The target is a VOC domain-containing protein from Actinomycetes, possibly a single domain of it: MTVHARLTTITIDCAAPKVLAQFYRDLTGWEITHSDADSAGVGDGPIQLAFQRIDGYESLRWPEDRAHAHLDLAVADVDAATERLLSLGATKPPFQPGQEEWTVLLDPEGHPFCIAKA

The starting binder is a nanobody: QVQLQESGGGLVQPGGSLRLSCAASGFTFSSYIMSWVRQAPGEGREWVSSINGDGSTTYYADSVKGRFTIARDNVKNTLYLLMDSLKSDDTAVYYCARFGKGDVTILSWGQGTQVTVSS

This is the structural model for those sequences.
């Protein structure tokens, strides 16, 4: 028997919640749901990405550190999106295991996420 | 049982060369991206290089480009790192690592081999 849970929020630990909320707002086009020094988020109605400040937060270093979870996002044009995201504070690692199928980027605090053509 | 066993480390003078090997067993070696990661004393791990399953695509950290060459032998299930023009900053324990299929994470590590670059 299925429980039928509904996903409402994914929470990402970070050092600077407002910075990440703005980055993911610019990436997704979602709206800011809340914003203060300890927490911020973006949402599209049903789903929210929330960013929670952790004192002494240390960024992942990809691929050296193990990522427990990551976001996969579809974009219209991977090259154009990559250029835009780099100008917004993303980093593109030299190691690209997805080759032509998907691109891994790091957000301003080093969280890995993947983009691929829709 | 996955096993990764590194060898070939040692003491070398600046400008010297070493060849590291990693013997792999317990998984289908040719199906996985393999990587070298290093850790200097008192520091976090640093990704060095990766090579895809069939060996056709290689990747290098900027700090080692032009000096290091990653290679694999899928018949012998062995990963290699040829290190040339070594610098004191290359001193570290070097780990062989298996990277996840279609994933953004390292699945397993070897026990490491020490490389020391010192005059």
């Amino acid at each position: 028997m299925t429980v039928h849970a509904r996903l409402t929020t994914i929470t990402i630990d970070c050092a600077a919640p407002k910075v990440l909320a703005q980055f993911y707002r610019d990436l997704t086009g979602w709206e800011i749901t809340h914003s203060d020094a300890d927490s911020a988020g973006v949402g599209d109605g049903p789903i929210q990405l929330a960013f929670q400040r952790i004192d002494g937060y240390e960024s992942l270093r990809w691929p050296e550190d193990r990522a427990h979870a990551h976001l996969d996002l579809a974009v219209a044009d991977v090259d154009a999106a990559t250029e835009r995201l780099l100008s917004l504070g993303a980093t593109k690692p030299p190691f690209q295991p997805g080759q032509e199928e998907w691109t891994v980027l790091l957000d301003p605090e080093g969280h890995p996420f993947c983009i691929a053509k829709a | 049982q996955v096993q990764l066993q590194e060898s070939g480390g040692g003491l070398v003078q600046p400008g010297g060369s070493l060849r590291l090997s990693c013997a792999a067993s317990g998984f289908t070696f040719s199906s996985y991206i393999m990587s070298w990661v290093r850790q200097a004393p008192g520091e976090g791990r640093e990704w060095v290089s990766s090579i895809n399953g069939d060996g056709s695509t290689t990747y290098y950290a900027d700090s080692v480009k032009g000096r290091f060459t990653i290679a694999r032998d899928n018949v012998k299930n062995t990963l290699y790192l040829l290190m040339d023009s070594l610098k004191s900053d290359d001193t570290a324990v070097y780990y062989c690592a298996r990277f996840g299929k279609g994933d953004v994470t390292i699945l397993s590590w070897g026990q490491g081999t020490q490389v020391t670059v010192s005059s």

The site lies in the target's loops, spanning Arg61 to His70 and Pro94 to Trp102. Binder Ile33, Ser50 and Tyr59 gather around target Phe95, while framework Arg45 and Trp47 meet target Glu64. From CDR3, Phe99 and Val104 both rest against target Trp62. Numbering is sequential along each chain and follows no antibody scheme. All structures and binding changes here are computed predictions, with nothing measured in the lab.

Round 1 mutates aspartate 103 to isoleucine in CDR3 and is predicted to be deleterious. The aspartate only grazes target Pro97 and Trp102, whereas the isoleucine lies against target Trp62, His70, Val104 and Pro112 and makes a backbone hydrogen bond to Trp62. The binder's own Val104 already serves Trp62 and His70, so the isoleucine may be competing for an occupied spot.

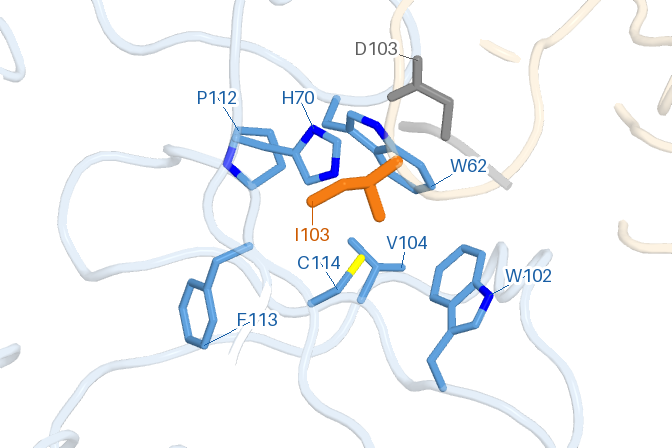
Aspartate 103 (gray) to isoleucine (orange), with the old binder laid onto the new pose and target residues including Trp62, His70 and Pro112 in blue. Here and below, any dashes link polar atoms that lie close in one sampled model; the description keeps to bonds found in a majority of the models.

Round 2 pairs serine 35 to phenylalanine with serine 50 to tyrosine, and affinity is expected to fall sharply. Both serines sit by target Phe95, Ser50 in firmer contact, and the variant has no reliable placement on the target. The new rings may crowd Phe95, though neither can be blamed alone.

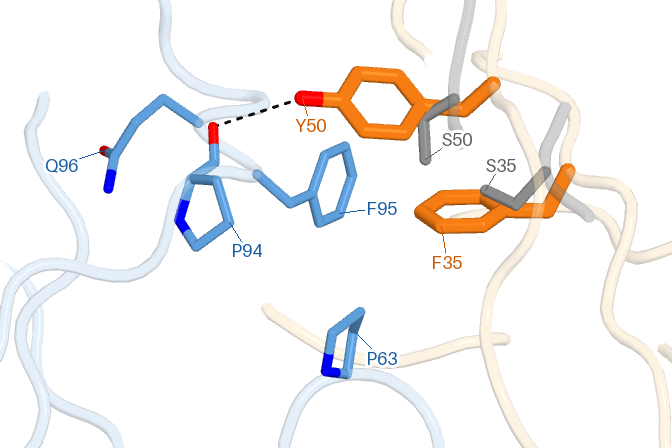
Serine 35 to phenylalanine and serine 50 to tyrosine, with target Pro63, Pro94, Phe95 and Gln96.

In round 3, phenylalanine 99 to valine and threonine 105 to glutamine are together predicted to be strongly deleterious. Binder Phe99 bridges target Trp62, Pro63, Phe95 and Pro97, while Thr105 only brushes target Arg66 and Ala67. Losing the ring is the likelier cause, but the modelled complex is too uncertain to read. The start remains the running best.

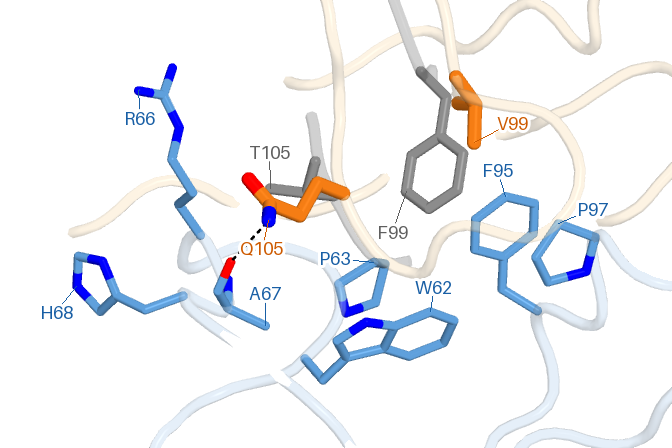
Phenylalanine 99 to valine and threonine 105 to glutamine, with target Trp62, Arg66, Ala67 and Phe95.

Round 4 changes asparagine 52 to glutamine and glycine 100 to aspartate, a pair expected to enhance affinity. In CDR2, Asn52 scarcely reaches target Gln99. Glutamine, one methylene longer, lies against it and hydrogen-bonds to the backbone of target Pro97. Binder position 100 has no lasting contact either way, so the contacts point to Gln52 without isolating it. Both mutations are carried forward.

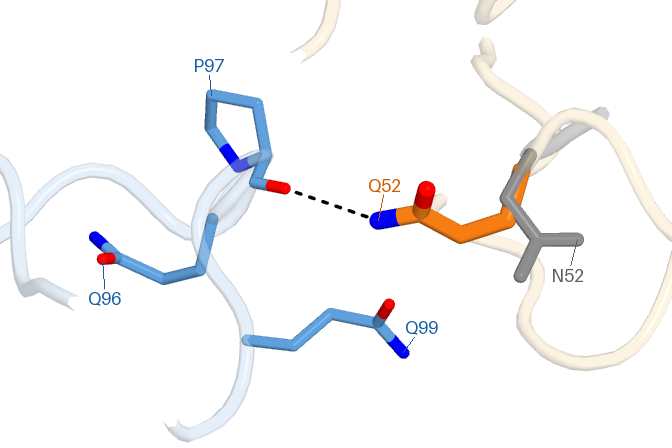
Asparagine 52 to glutamine, with target Gln96, Pro97 and Gln99.

Round 5 takes glutamine 52 to tyrosine, which is expected to reduce affinity. The ring rests on target Pro97 and Gln99, and hydrogen bonds to the backbone of Gln96 and Gln99 replace the one to Pro97. Binder Tyr59 gains contact with target Pro94, but binder Thr57 loses its hydrogen bond to Gln99. The bulkier residue may be disturbing its polar neighbors.

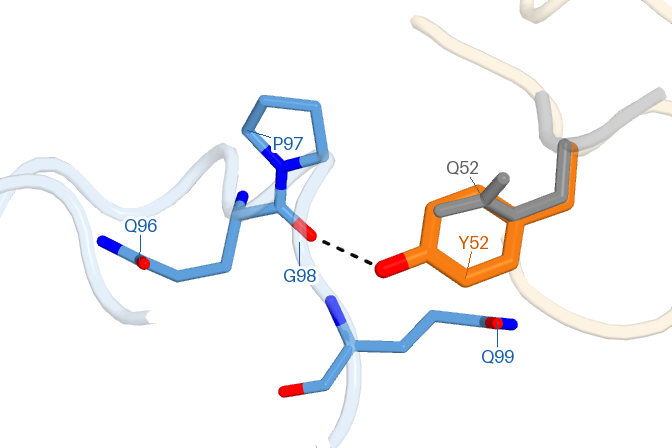
Glutamine 52 to tyrosine, with target Gln96 through Gln99.

For round 6, phenylalanine 99 to isoleucine with valine 104 to threonine, the predicted effect is deleterious. Ile99 holds none of the ring's contacts. Thr104 still touches target Trp62, but lacks valine's backbone hydrogen bond to it and its packing against target His70 and Trp102. A new hydrogen bond from binder Gln52 to target Gln99 apparently cannot compensate.

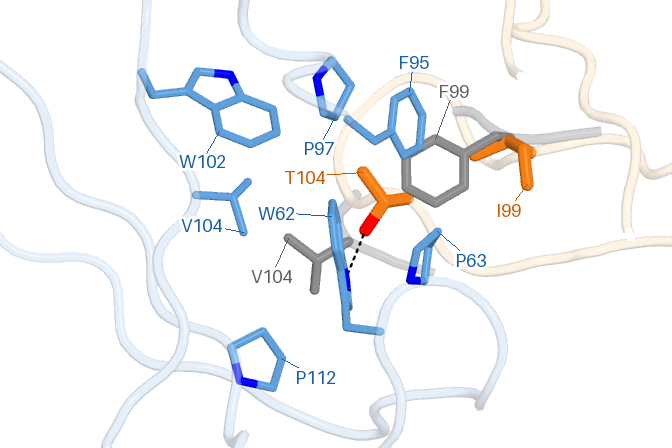
Phenylalanine 99 to isoleucine and valine 104 to threonine, with target Trp62, Phe95, Pro97 and Trp102.

Round 7 tests phenylalanine 99 to isoleucine alone and is predicted to be strongly deleterious. Only the contact with target Phe95 survives, suggesting that a branched side chain cannot span the two loops as a flat ring does. The loss exceeds that of round 6, so Thr104 seems to soften it, for reasons the contacts do not reveal.

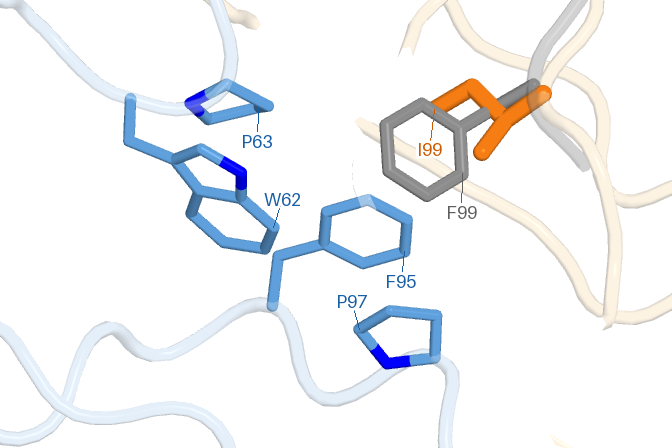
Phenylalanine 99 to isoleucine, with target Trp62, Pro63, Phe95 and Pro97.

Round 8 combines isoleucine 106 to methionine with leucine 107 to glutamate and is predicted to be beneficial. Both old CDR3 residues make backbone hydrogen bonds to target Arg66. These go, the flexible Met106 settles on target Pro63, and Glu107 finds no steady partner. Binder Lys101 gains a hydrogen bond to the backbone of target Pro97, while binder Arg45 slips off target Glu64. CDR3 may be seated better overall, though neither mutation can be credited separately. Both join the running best.

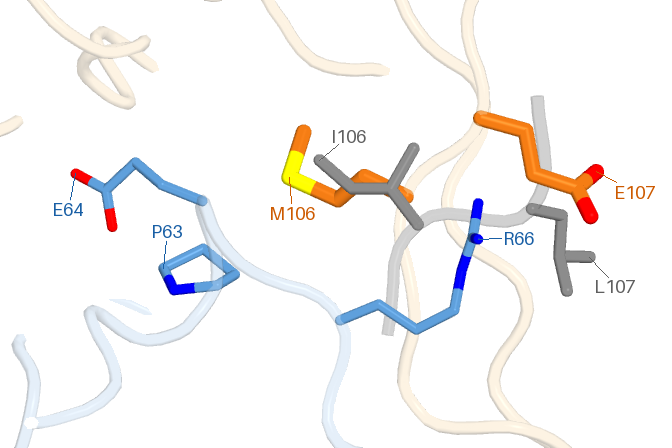
Isoleucine 106 to methionine and leucine 107 to glutamate, with target Pro63, Glu64 and Arg66.

Serine 56 to asparagine and tyrosine 59 to histidine, in round 9, are expected to reduce affinity greatly. His59 still lies against target Phe95 and Gln96 but lacks tyrosine's hydrogen bond to the Gln96 backbone, and position 56 loses a faint touch on target Gln99. Binder Lys101 also loses its bond to target Pro97, although Met106 reaches target Phe95. Histidine's shorter reach is a plausible but unconfirmed cause.

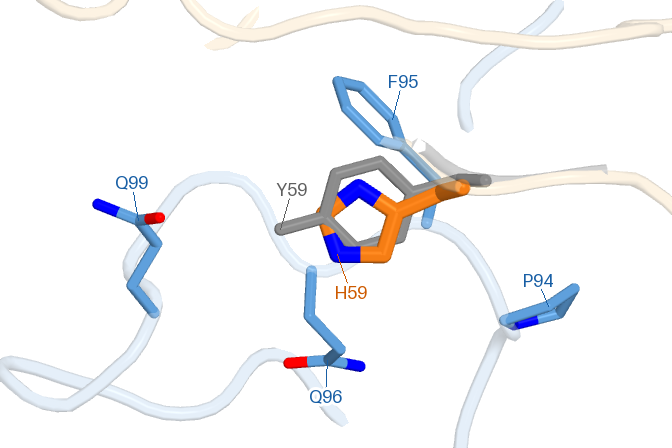
Tyrosine 59 to histidine, with target Pro94, Phe95, Gln96 and Gln99.

Round 10 mutates threonine 28 to isoleucine and glutamine 52 to asparagine, and is predicted to be deleterious. Position 28, in CDR1, has no stable contact in either form. Asn52 gives up the hydrogen bond to target Pro97 and most of the contact with Gln99, supporting the inference that glutamine's length matters.

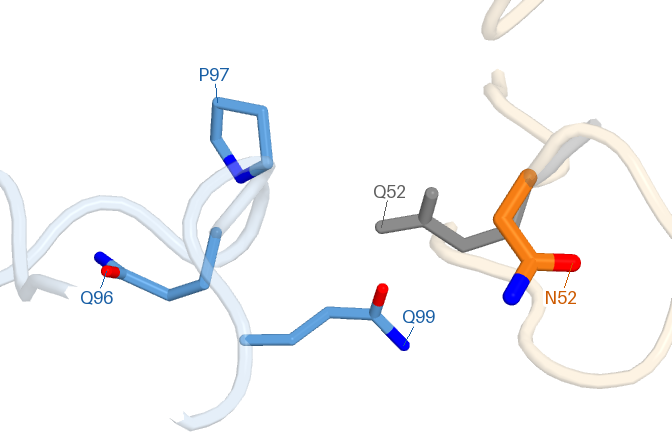
Glutamine 52 to asparagine, with target Gln96, Pro97 and Gln99.

Round 11, serine 56 to threonine, is predicted to be neutral. A glancing contact with target Gln99 disappears, and binder Gln52 gains a hydrogen bond to that residue. Position 56 appears peripheral, and the running best keeps its serine.

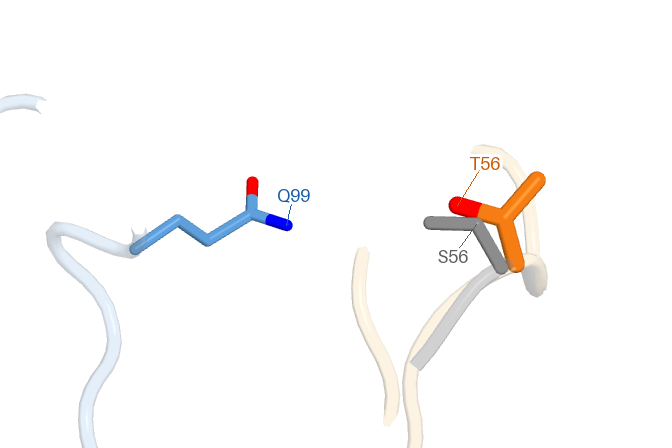
Serine 56 to threonine, with target Gln99.

In round 12, tyrosine 59 to leucine is expected to reduce affinity severely. No dependable binding arrangement emerges, so leucine's contacts are unknown. It has neither the ring that covers target Phe95 and Gln96 nor a hydroxyl for hydrogen bonding, which suggests that hydrophobicity alone is insufficient here.

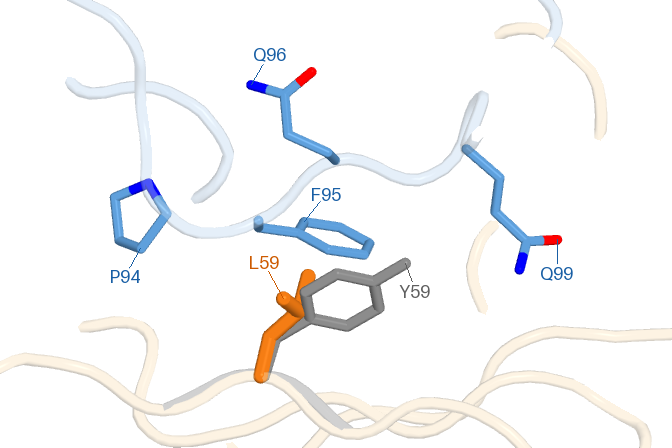
Tyrosine 59 to leucine, with the variant laid onto the earlier design's pose beside target Phe95 and Gln96.

Round 13 changes glycine 102 to lysine and is expected to enhance affinity. The glycine has no persistent contact, and the lysine only skims target His70, which explains little. Elsewhere, binder Arg45 returns to target Glu64 and binder Gln52 hydrogen-bonds to target Gln99. The benefit may be indirect, perhaps because replacing glycine restricts the CDR3 backbone. Lys102 is carried forward.

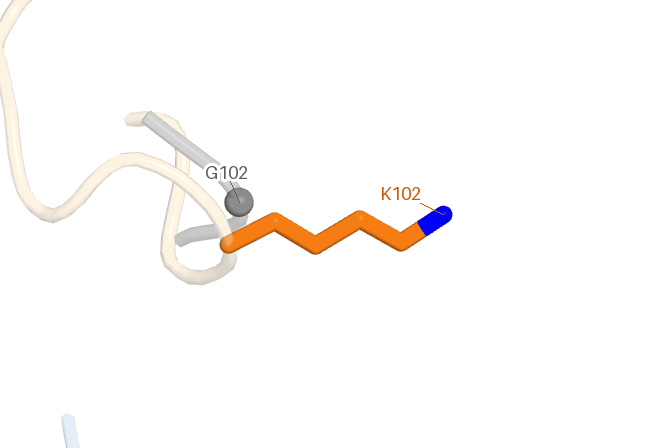
Glycine 102 to lysine, with no target residue near enough to draw.

Round 14 brings serine 50 to phenylalanine together with phenylalanine 99 to tyrosine, and the predicted effect is strongly deleterious. Both original residues touch target Phe95, and the variant cannot be positioned with confidence. A ring at 50 may crowd that spot, as suspected in round 2, or a hydroxyl at 99 may suit its nonpolar surroundings poorly.

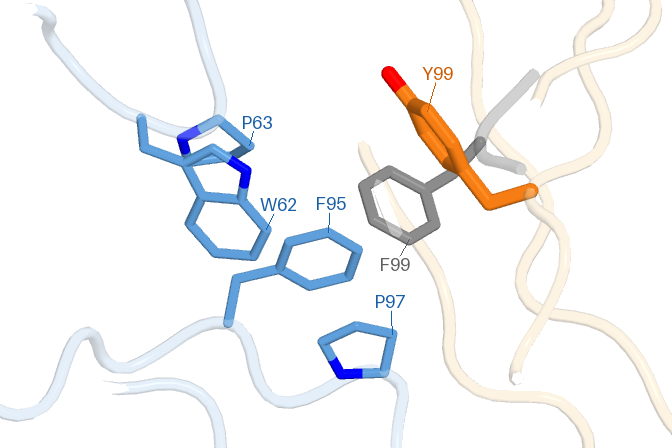
Phenylalanine 99 to tyrosine, with target Trp62, Pro63, Phe95 and Pro97.

Round 15 applies phenylalanine 99 to isoleucine to the current running best, and a large drop in affinity is again expected. Isoleucine keeps target Phe95 but loses Trp62 and Pro97. Binder Lys101 also stops packing against Pro97, and binder Val104 loses its backbone hydrogen bond to Trp62, so the ring seems to support the surrounding loop.

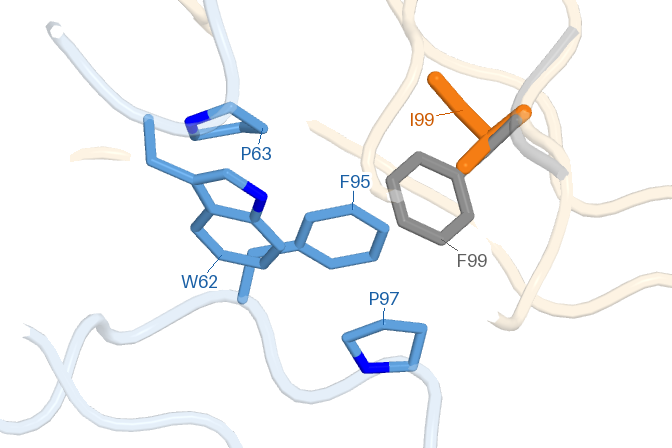
Phenylalanine 99 to isoleucine, among target Trp62, Pro63, Phe95 and Pro97.

Phenylalanine 99 to arginine, in round 16, is predicted to be highly deleterious. The variant yields no trustworthy complex. A charged, flexible side chain is probably a poor match for the nonpolar rings of target Trp62, Phe95 and Pro97 that phenylalanine touches.

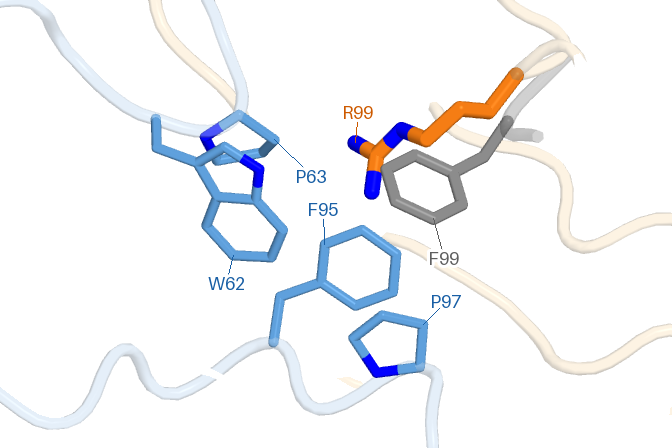
Phenylalanine 99 to arginine, with the variant laid onto the earlier design's pose beside target Trp62, Phe95 and Pro97.

The best design of the series comes from round 13 and carries Gln52, Asp100, Lys102, Met106 and Glu107. Its interface is modelled with confidence, and it is predicted to bind far better than the start: QVQLQESGGGLVQPGGSLRLSCAASGFTFSSYIMSWVRQAPGEGREWVSSIQGDGSTTYYADSVKGRFTIARDNVKNTLYLLMDSLKSDDTAVYYCARFDKKDVTMESWGQGTQVTVSS

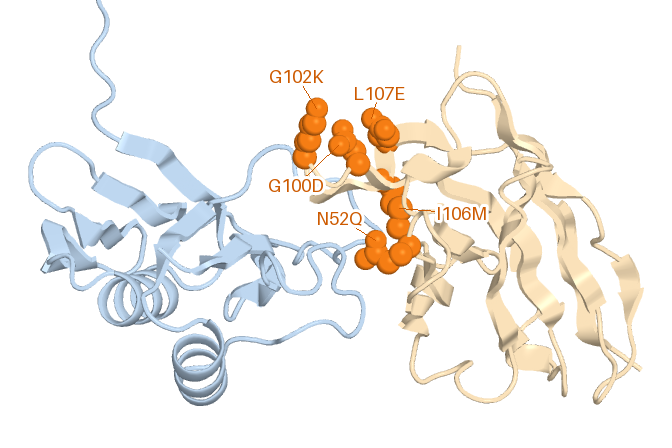
The final complex, with the target pale blue, the binder pale orange and side chains that differ from the start as orange spheres.

The predictions favor a binder that covers target Trp62, Phe95 and Pro97 with aromatic and nonpolar side chains and adds hydrogen bonds along target Gln96 to Gln99. The clearest preferences are phenylalanine at binder position 99, bridging the loops, and tyrosine at 59, supplying both a ring and a hydrogen bond. Glutamine is favored at 52, where it joins Thr57 in bonding to target Gln99. Binder Ile33, Arg45, Trp47 and Lys101 also carry the interface, though their alternatives are untested, and binder Val104 provides nonpolar contact with target Trp62, His70 and Trp102. Lys102 is favored on its own, Met106 and Glu107 as a pair, and Asp100 is tested only as Gln52's companion.

The predictions argue against aliphatic or charged replacements at binder position 99, leucine at 59, tyrosine at 52 and isoleucine at 103. On the weaker evidence of paired mutations, they also favor avoiding histidine at 59 and keeping positions 35 and 50 small, presumably to leave room for target Phe95.